# Editing a nanobody against an ArsR family regulator

The nanobody covered a mixed surface of helices, strands and loops on its target, an ArsR family transcriptional regulator from Methanoregula sp. The site combined hydrophobic side chains with small polar residues and charges of both signs.

Target sequence: MPGRNVQYFTEKEEEFTHLLIGIGFPRTVAKVLVFLGNTSEATSRDIERGADLRQPEVSIAMQYLHERGWIASRLVRTNSIGRPQNLISLSRPIAEIIDHIQTEKEGEIRKKMALTRKIRNYVTPV

Starting nanobody (VHH, 118 residues): QVQLVESGGGLVQAGGSLRLSCAASGSTSNIYFMGWYRQAPGKQRDFLAVITRGGATSYADSVKGRFTISRDNAKNTAYLQMNSLKVEDTAVYYCAAAGTGFFSTAYWGQGTQVTVSS

In silico complex, binder last:
């Protein structure tokens, strides 16, 4: 095994990544979101290096984020003629993405609490 | 420091159109996102649209197909073309700008009134 993976995240970015994982996001999605939160535009290769992920992991995470409407892409020529590349960015400021996450998670909690009350009612007729 | 000045608001009949402008001045090199929000009396401020420096856009479902955001990076100006206006679009419209990063400051304009009459 060569040396070690290069760590590109600050201590606060690592903490934020762990919080996202803790509320249920896949690790790969959390890392890509945190990387994009601190950059304007990036290629998928930039994301691979910056988030310390392999290409298939980045691809799956980007699909997840795209389906949520949180990333956008545009085609540009960044090297040789005839080989355009996608530049990926957040489609909204990270603070607005976090507001959406908070609302979604609060709703999930409310639904689970309602279910536990229904369960309790099944066992209290005495 | 960034200052945002909205213009183009006013009174318009339902079904009509307006184009809002937001000119940014000051230390604009760090601006990445420019966007539009609105607030009706007694309601929370609602997101409408955002555009990145690279031209990527995102819209709230309530305005997709009717509103178009654009931007001129050379003028540091964002625009909101509003078509097929409805009475429920009546609100104060705010421009916002932000950089990238978890701790970047959001800048807000003072707002411009849009009133849609039946």
């Amino acid at each position: 095994m060569p040396g070690r993976n290069v760590q590109y995240f600050t201590e606060k970015e690592e903490e934020f990544t762990h919080l996202l994982i803790g509320i249920g996001f896949p690790r790969t999605v959390a890392k890509v979101l945190v990387f994009l939160g601190n950059t304007s535009e990036a290629t998928s290769r930039d994301i691979e290096r910056g988030a310390d992920l392999r290409q298939p992991e980045v691809s799956i995470a980007m699909q997840y984020l795209h389906e949520r409407g949180w990333i956008a892409s545009r085609l540009v020529r960044t090297n040789s003629i005839g080989r355009p590349q996608n530049l990926i960015s957040l489609s909204r400021p990270i603070a607005e993405i976090i507001d959406h996450i908070q609302t979604e998670k609060e709703g999930e909690i409310r639904k689970k609490m309602a279910l536990t009350r229904k369960i309790r009612n099944y066992v209290t007729p005495v | 420091q960034v200052q945002l000045v909205e213009s183009g608001g006013g009174l318009v009949q339902a079904g009509g159109s307006l184009r809002l402008s937001c000119a940014a001045s000051g230390s604009t090199s760090n601006i990445y996102f420019m966007g539009w929000y609105r607030q009706a009396p007694g309601k929370q401020r609602d997101f409408l649209a955002v555009i990145t420096r690279g031209g990527a856009t995102s819209y709230a479902d309530s305005v997709k197909g009717r509103f178009t955001i654009s931007r001129d990076n050379a003028k540091n100006t964002a625009y909101l073309q509003m078509n097929s206006l409805k009475v429920e679009d009546t609100a104060v419209y705010y421009c916002a700008a932000a950089g990238t990063g978890f701790f970047s400051t959001a800048y807000w304009g003072q707002g411009t009134q849009v009133t849609v009459s039946s």

Every structure and binding outcome here was computed, and none was measured. Residues are numbered sequentially along each chain, not by an antibody scheme.

In the starting model, the binder's CDR1 lay against target S40, E41, S89, L90, R92 and P93. CDR2 reached target R74, S91 and R92, while the framework met target R92 and E96. CDR3 covered target K12, F16, V34, I94 and the stretch from G37 to S40. This nanobody was the first running best.

## Design 1: V50E

For binding to the target, V50E was predicted to be detrimental. Binder V50 in CDR2 had packed against target R92. Glutamate could in principle pair with arginine, but the variant gave no reliable pose, perhaps because a partly buried charge cost too much.

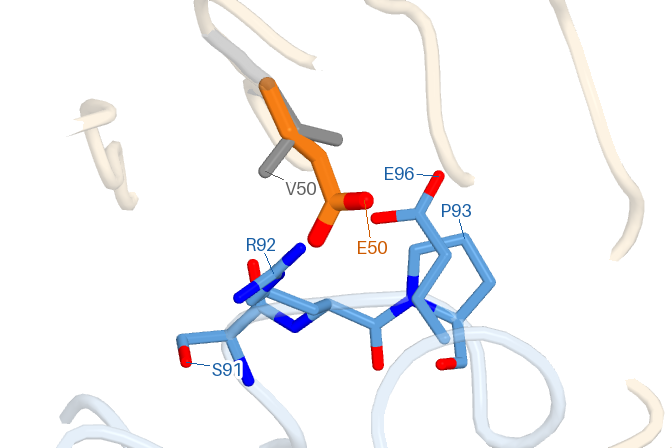
V50E laid onto the earlier design's pose, with the old side chain gray, the new one orange and target S91, R92, P93 and E96 blue. Throughout, dashed lines are the polar contacts of just the one model drawn; the text goes by what most predictions agree on, which may be fewer bonds.

## Design 2: F33W

Scoring F33W suggested poorer predicted binding. Binder F33 in CDR1 had rested against target L90, R92 and P93, and with tryptophan the complex could not be modelled with confidence. The larger ring may not have fitted.

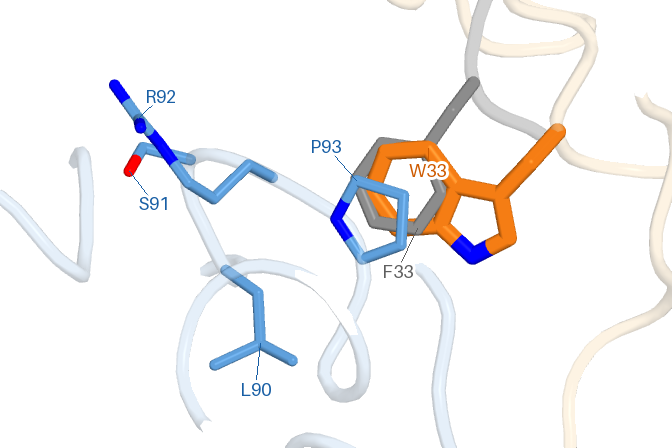
F33W beside target L90, S91, R92 and P93.

## Design 3: G54S+S58L

As far as predicted binding went, G54S+S58L was detrimental. In the binder's CDR2, the G54 backbone had hydrogen-bonded to target R74, and S58 had touched target S91. The variant had no dependable pose, and neither edit could be blamed alone.

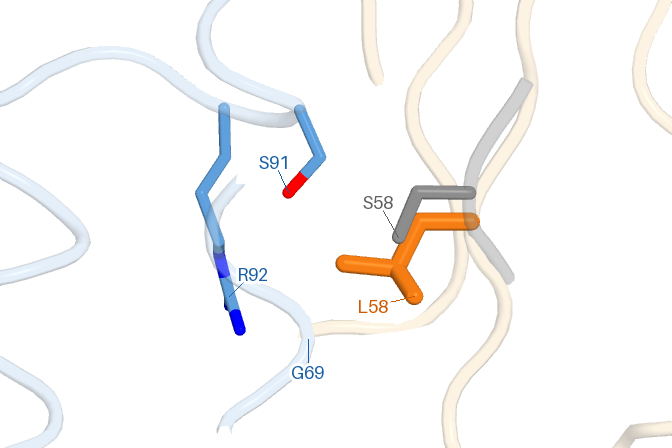
S58L near target G69, S91 and R92.

## Design 4: Y32F

In simulations of the complex, the Y32F variant was predicted to bind far more favorably than the running best. Binder Y32 in CDR1 had packed against target S40 and E41, with hydrogen bonds to S89 and the S40 backbone. Phenylalanine gave up those bonds and lay against target S40, E41 and S89. The hydroxyl may have cost more in lost hydration than its bonds repaid. Y32F was carried forward.

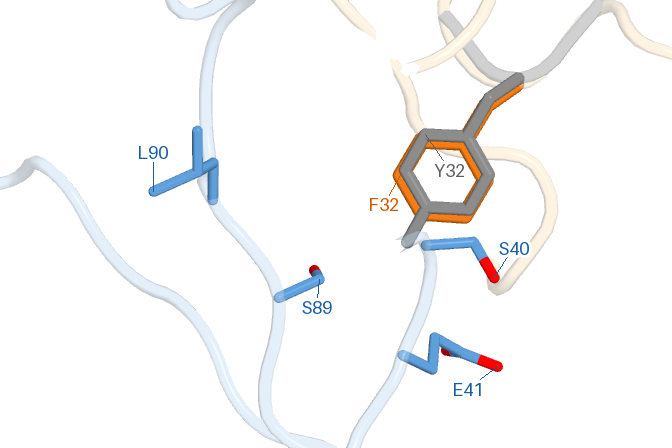
Y32F beside target S40, E41, S89 and L90.

## Design 5: G101Y

For binding to the target, G101Y was predicted to be strongly detrimental. Binder G101 in CDR3 had formed a backbone-to-backbone hydrogen bond with target G37. Tyrosine lost it and leaned on target N38, suggesting that a side chain hindered the close approach of the backbones.

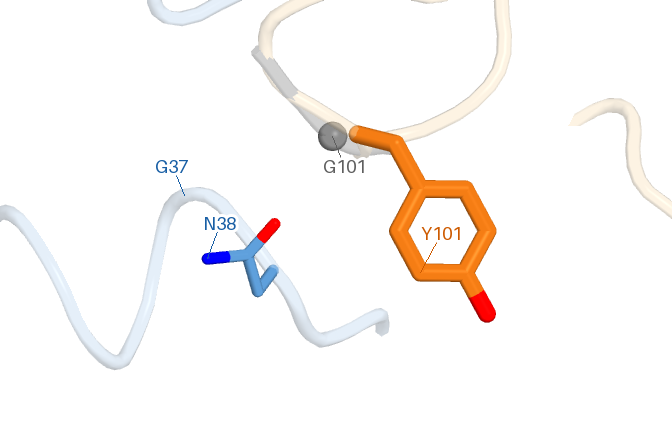
G101Y beside target G37 and N38.

## Design 6: G101H

Scoring G101H pointed to poorer predicted binding. Histidine hydrogen-bonded to target N38, and binder F102 gained contact with target E13, but the backbone bond to target G37 again disappeared. The new contacts apparently did not make up for it.

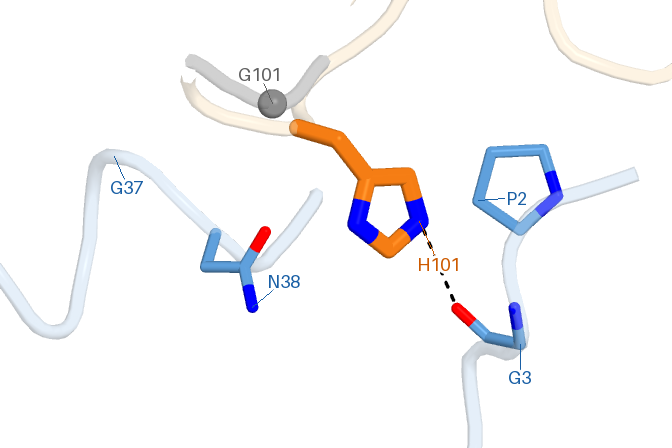
G101H with target P2, G3, G37 and N38.

## Design 7: S58N+G101D

As far as modelled binding went, S58N+G101D was detrimental. Binder N58 sat more fully against target S91 than serine had, while binder D101 lost the backbone bond and only grazed target G37 and N38. This fitted a preference for glycine, although the edits were not separated.

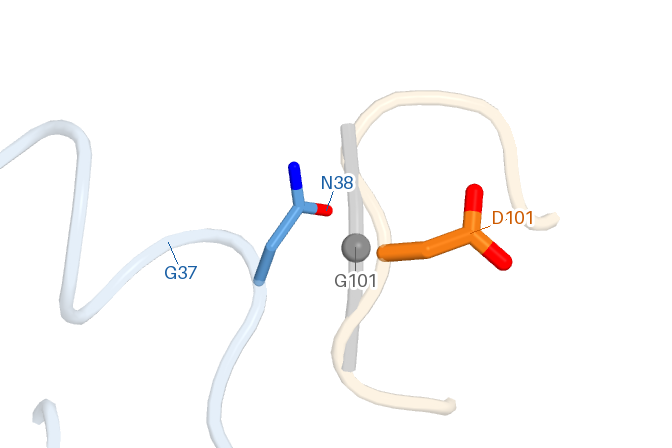
G101D beside target G37 and N38.

## Design 8: F32S

In simulations, the F32S variant was computed to bind far less favorably than the running best. The binder's ring had covered target S40, E41 and S89, and serine left no trustworthy pose. It was probably too small to replace that packing.

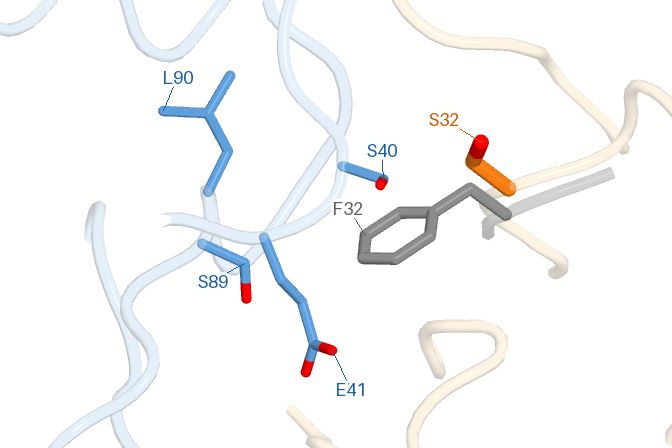
F32S near target S40, E41, S89 and L90.

## Design 9: F32Y+F103L

For binding to the target, F32Y+F103L was computed to be detrimental. The restored tyrosine touched target S40 and bonded to its backbone, but lacked phenylalanine's packing against E41 and S89. Binder position 103 in CDR3 had no consistent target contact before or after. The result agreed with design 4, though F103L may have contributed.

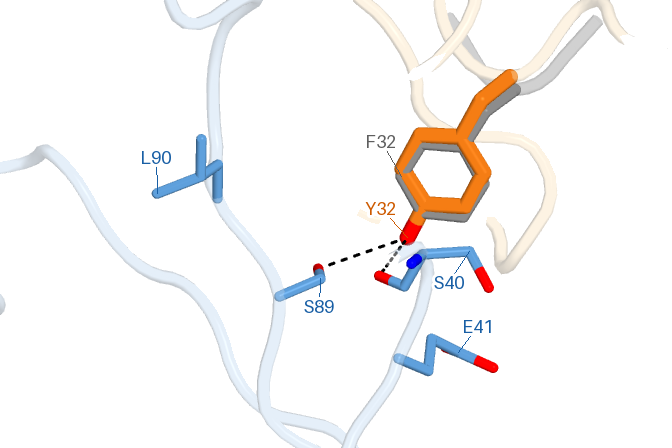
F32Y beside target S40, E41, S89 and L90.

## Design 10: T52N

Scoring T52N suggested better predicted binding. Binder T52 in CDR2 had only brushed target S89 and L90, whereas asparagine hydrogen-bonded to S89 and the L90 backbone. Its amide probably reached polar groups that the shorter threonine could not.

Nearby, binder V50 gained packing against target P93, binder A56 met target S91, and binder S58 formed a hydrogen bond to target R92. T52N joined Y32F in the running best.

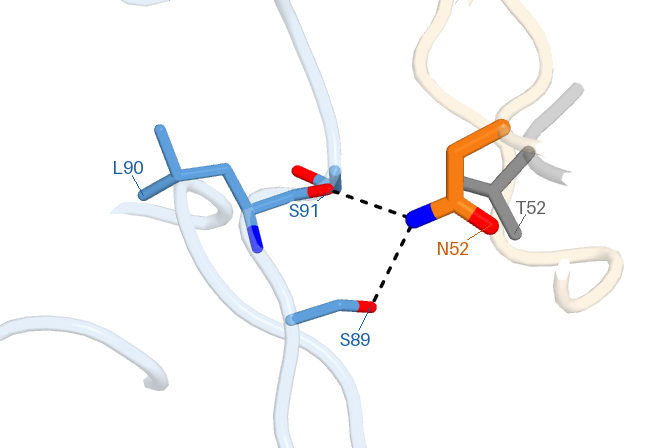
T52N beside target S89, L90 and S91.

## Design 11: F33K

As far as predicted binding went, F33K was strongly detrimental. A flexible, charged side chain replaced the binder's ring against target L90, R92 and P93, and no reliable pose emerged. Lost packing and repulsion from target R92 were both plausible causes.

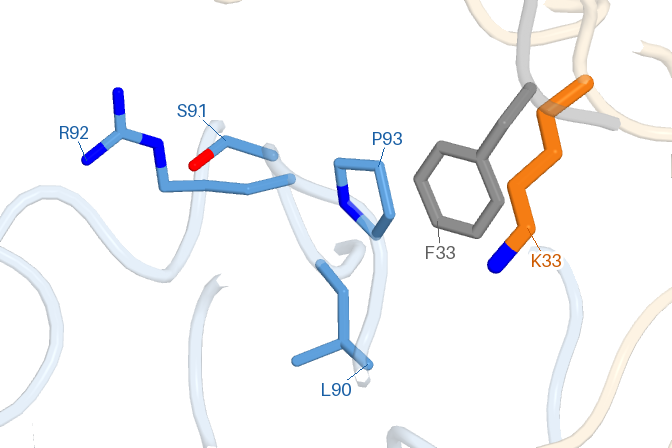
F33K near target L90, S91, R92 and P93.

## Design 12: F32N

In simulations, the F32N variant was predicted to bind less favorably than the running best. Asparagine kept contact with target S40 but not with E41 or S89. Binder A56 also lost target S91, and binder T100 lost target S40, so the smaller side chain seemed to loosen neighbouring loops.

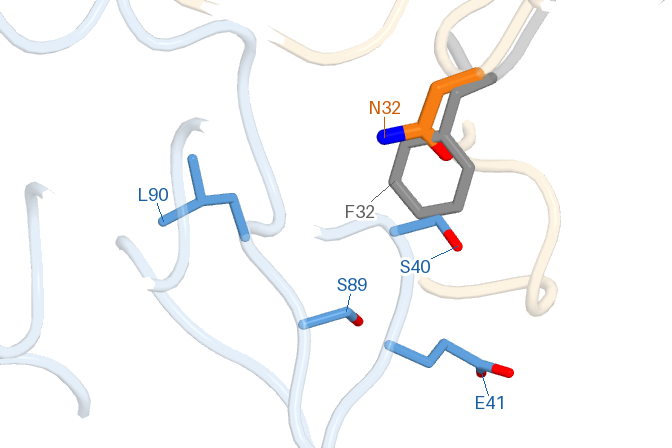
F32N beside target S40, E41, S89 and L90.

## Design 13: F33L

For binding to the target, F33L was predicted to be strongly detrimental. Leucine kept the position hydrophobic, yet the binder could not be placed with confidence. Together with the tryptophan and lysine results, this suggested that target L90, R92 and P93 suited a flat ring of phenylalanine's size.

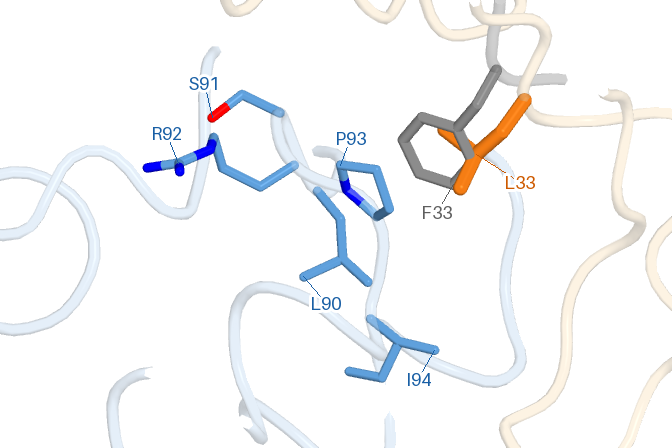
F33L near target L90, S91, R92, P93 and I94.

## Design 14: F102L

Scoring F102L indicated better predicted binding. At this CDR3 position, leucine kept phenylalanine's contacts with target F16, V34, G37, N38 and I94, and its backbone gained a hydrogen bond to N38. Binder framework residue F47 also picked up target E96.

The smaller side chain may have let the loop settle while still covering the hydrophobic patch. F102L was carried forward with Y32F and T52N.

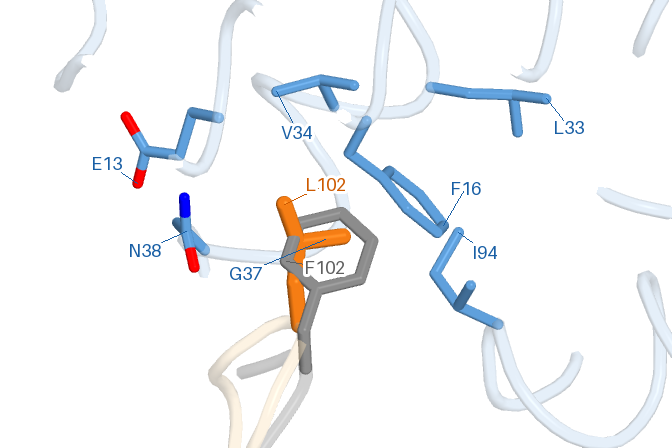
F102L among target E13, F16, L33, V34, G37, N38 and I94.

## Design 15: F32N

As far as predicted binding went, F32N was about neutral this time. Binder F32 now lay against target S40 alone, which asparagine only skimmed. Binder L102 gained a backbone bond to target G37 but lost packing against N38. Binder F103 gained target E13, and binder T100 lost target S40.

The ring perhaps had less to lose than in design 12, or the changes in CDR3 compensated. The running best kept F32.

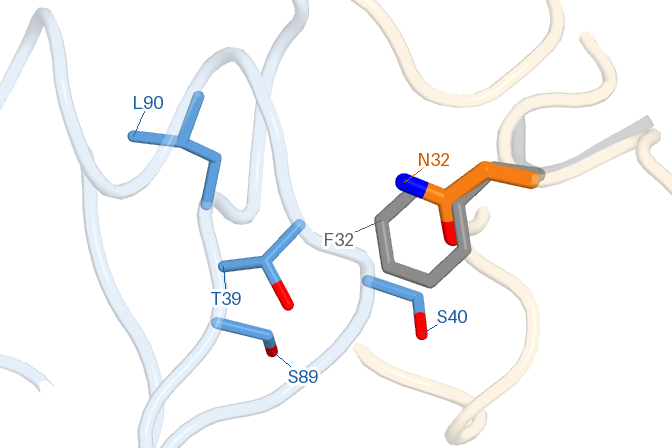
F32N near target T39, S40, S89 and L90.

## Design 16: G54H+A98Q

In simulations, the G54H+A98Q variant was predicted to bind more favorably than the running best. Binder G54 had made only glancing contact with target E41 and R74. Histidine packed against both and hydrogen-bonded to target S40. In CDR3, binder Q98 just reached target P93, where alanine had made no steady contact.

Binder F33 gained target S91, and binder L102 gained the backbone bond to target G37. Packing was lost between binder V50 and target R92, and between binder L102 and target N38. Histidine made the more visible change, but neither edit was tested alone, so the gain belonged to the pair. Both were kept.

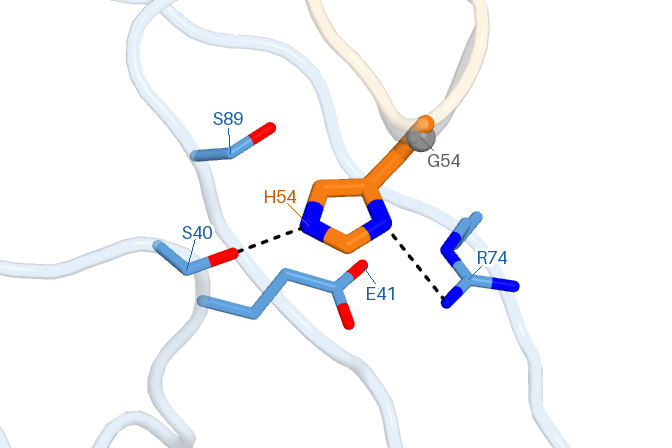
G54H beside target S40, E41, R74 and S89.

## The final design: Y32F+T52N+G54H+A98Q+F102L

Design 16 was the best overall. It was predicted to bind far better than the starting nanobody, and its interface was modelled with confidence.

Final sequence: QVQLVESGGGLVQAGGSLRLSCAASGSTSNIFFMGWYRQAPGKQRDFLAVINRHGATSYADSVKGRFTISRDNAKNTAYLQMNSLKVEDTAVYYCAAQGTGLFSTAYWGQGTQVTVSS

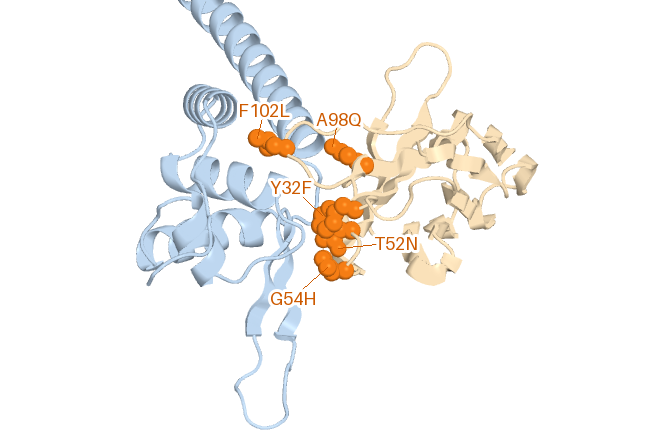
The whole final complex, with the target pale blue, the binder pale orange and the side chains that differ from the start as orange spheres.

## What this target wanted from a binder

In the binder's CDR1, the predictions favored phenylalanine at 33, against target L90 to P93. They also favored phenylalanine at 32, beside target S40, although asparagine roughly matched it once binder L102 was present.

In CDR2, they favored polar side chains with enough reach: asparagine at 52 for target S89 and L90, and histidine at 54, tested only with binder Q98, for target S40, E41 and R74. In CDR3, they favored glycine at 101 for the backbone bond to target G37, and leucine at 102 for the hydrophobic patch of target F16, V34 and I94. Binder framework residues Y37 and F47 met target E96 in the final model but were never varied.

The predictions argued against tryptophan, leucine or lysine at binder position 33, serine or tyrosine at 32, glutamate at 50, and bulky side chains at 101. Hydrogen bonds alone were a poor guide, since binder Y32 and H101 both made them and fared worse than phenylalanine and glycine, respectively.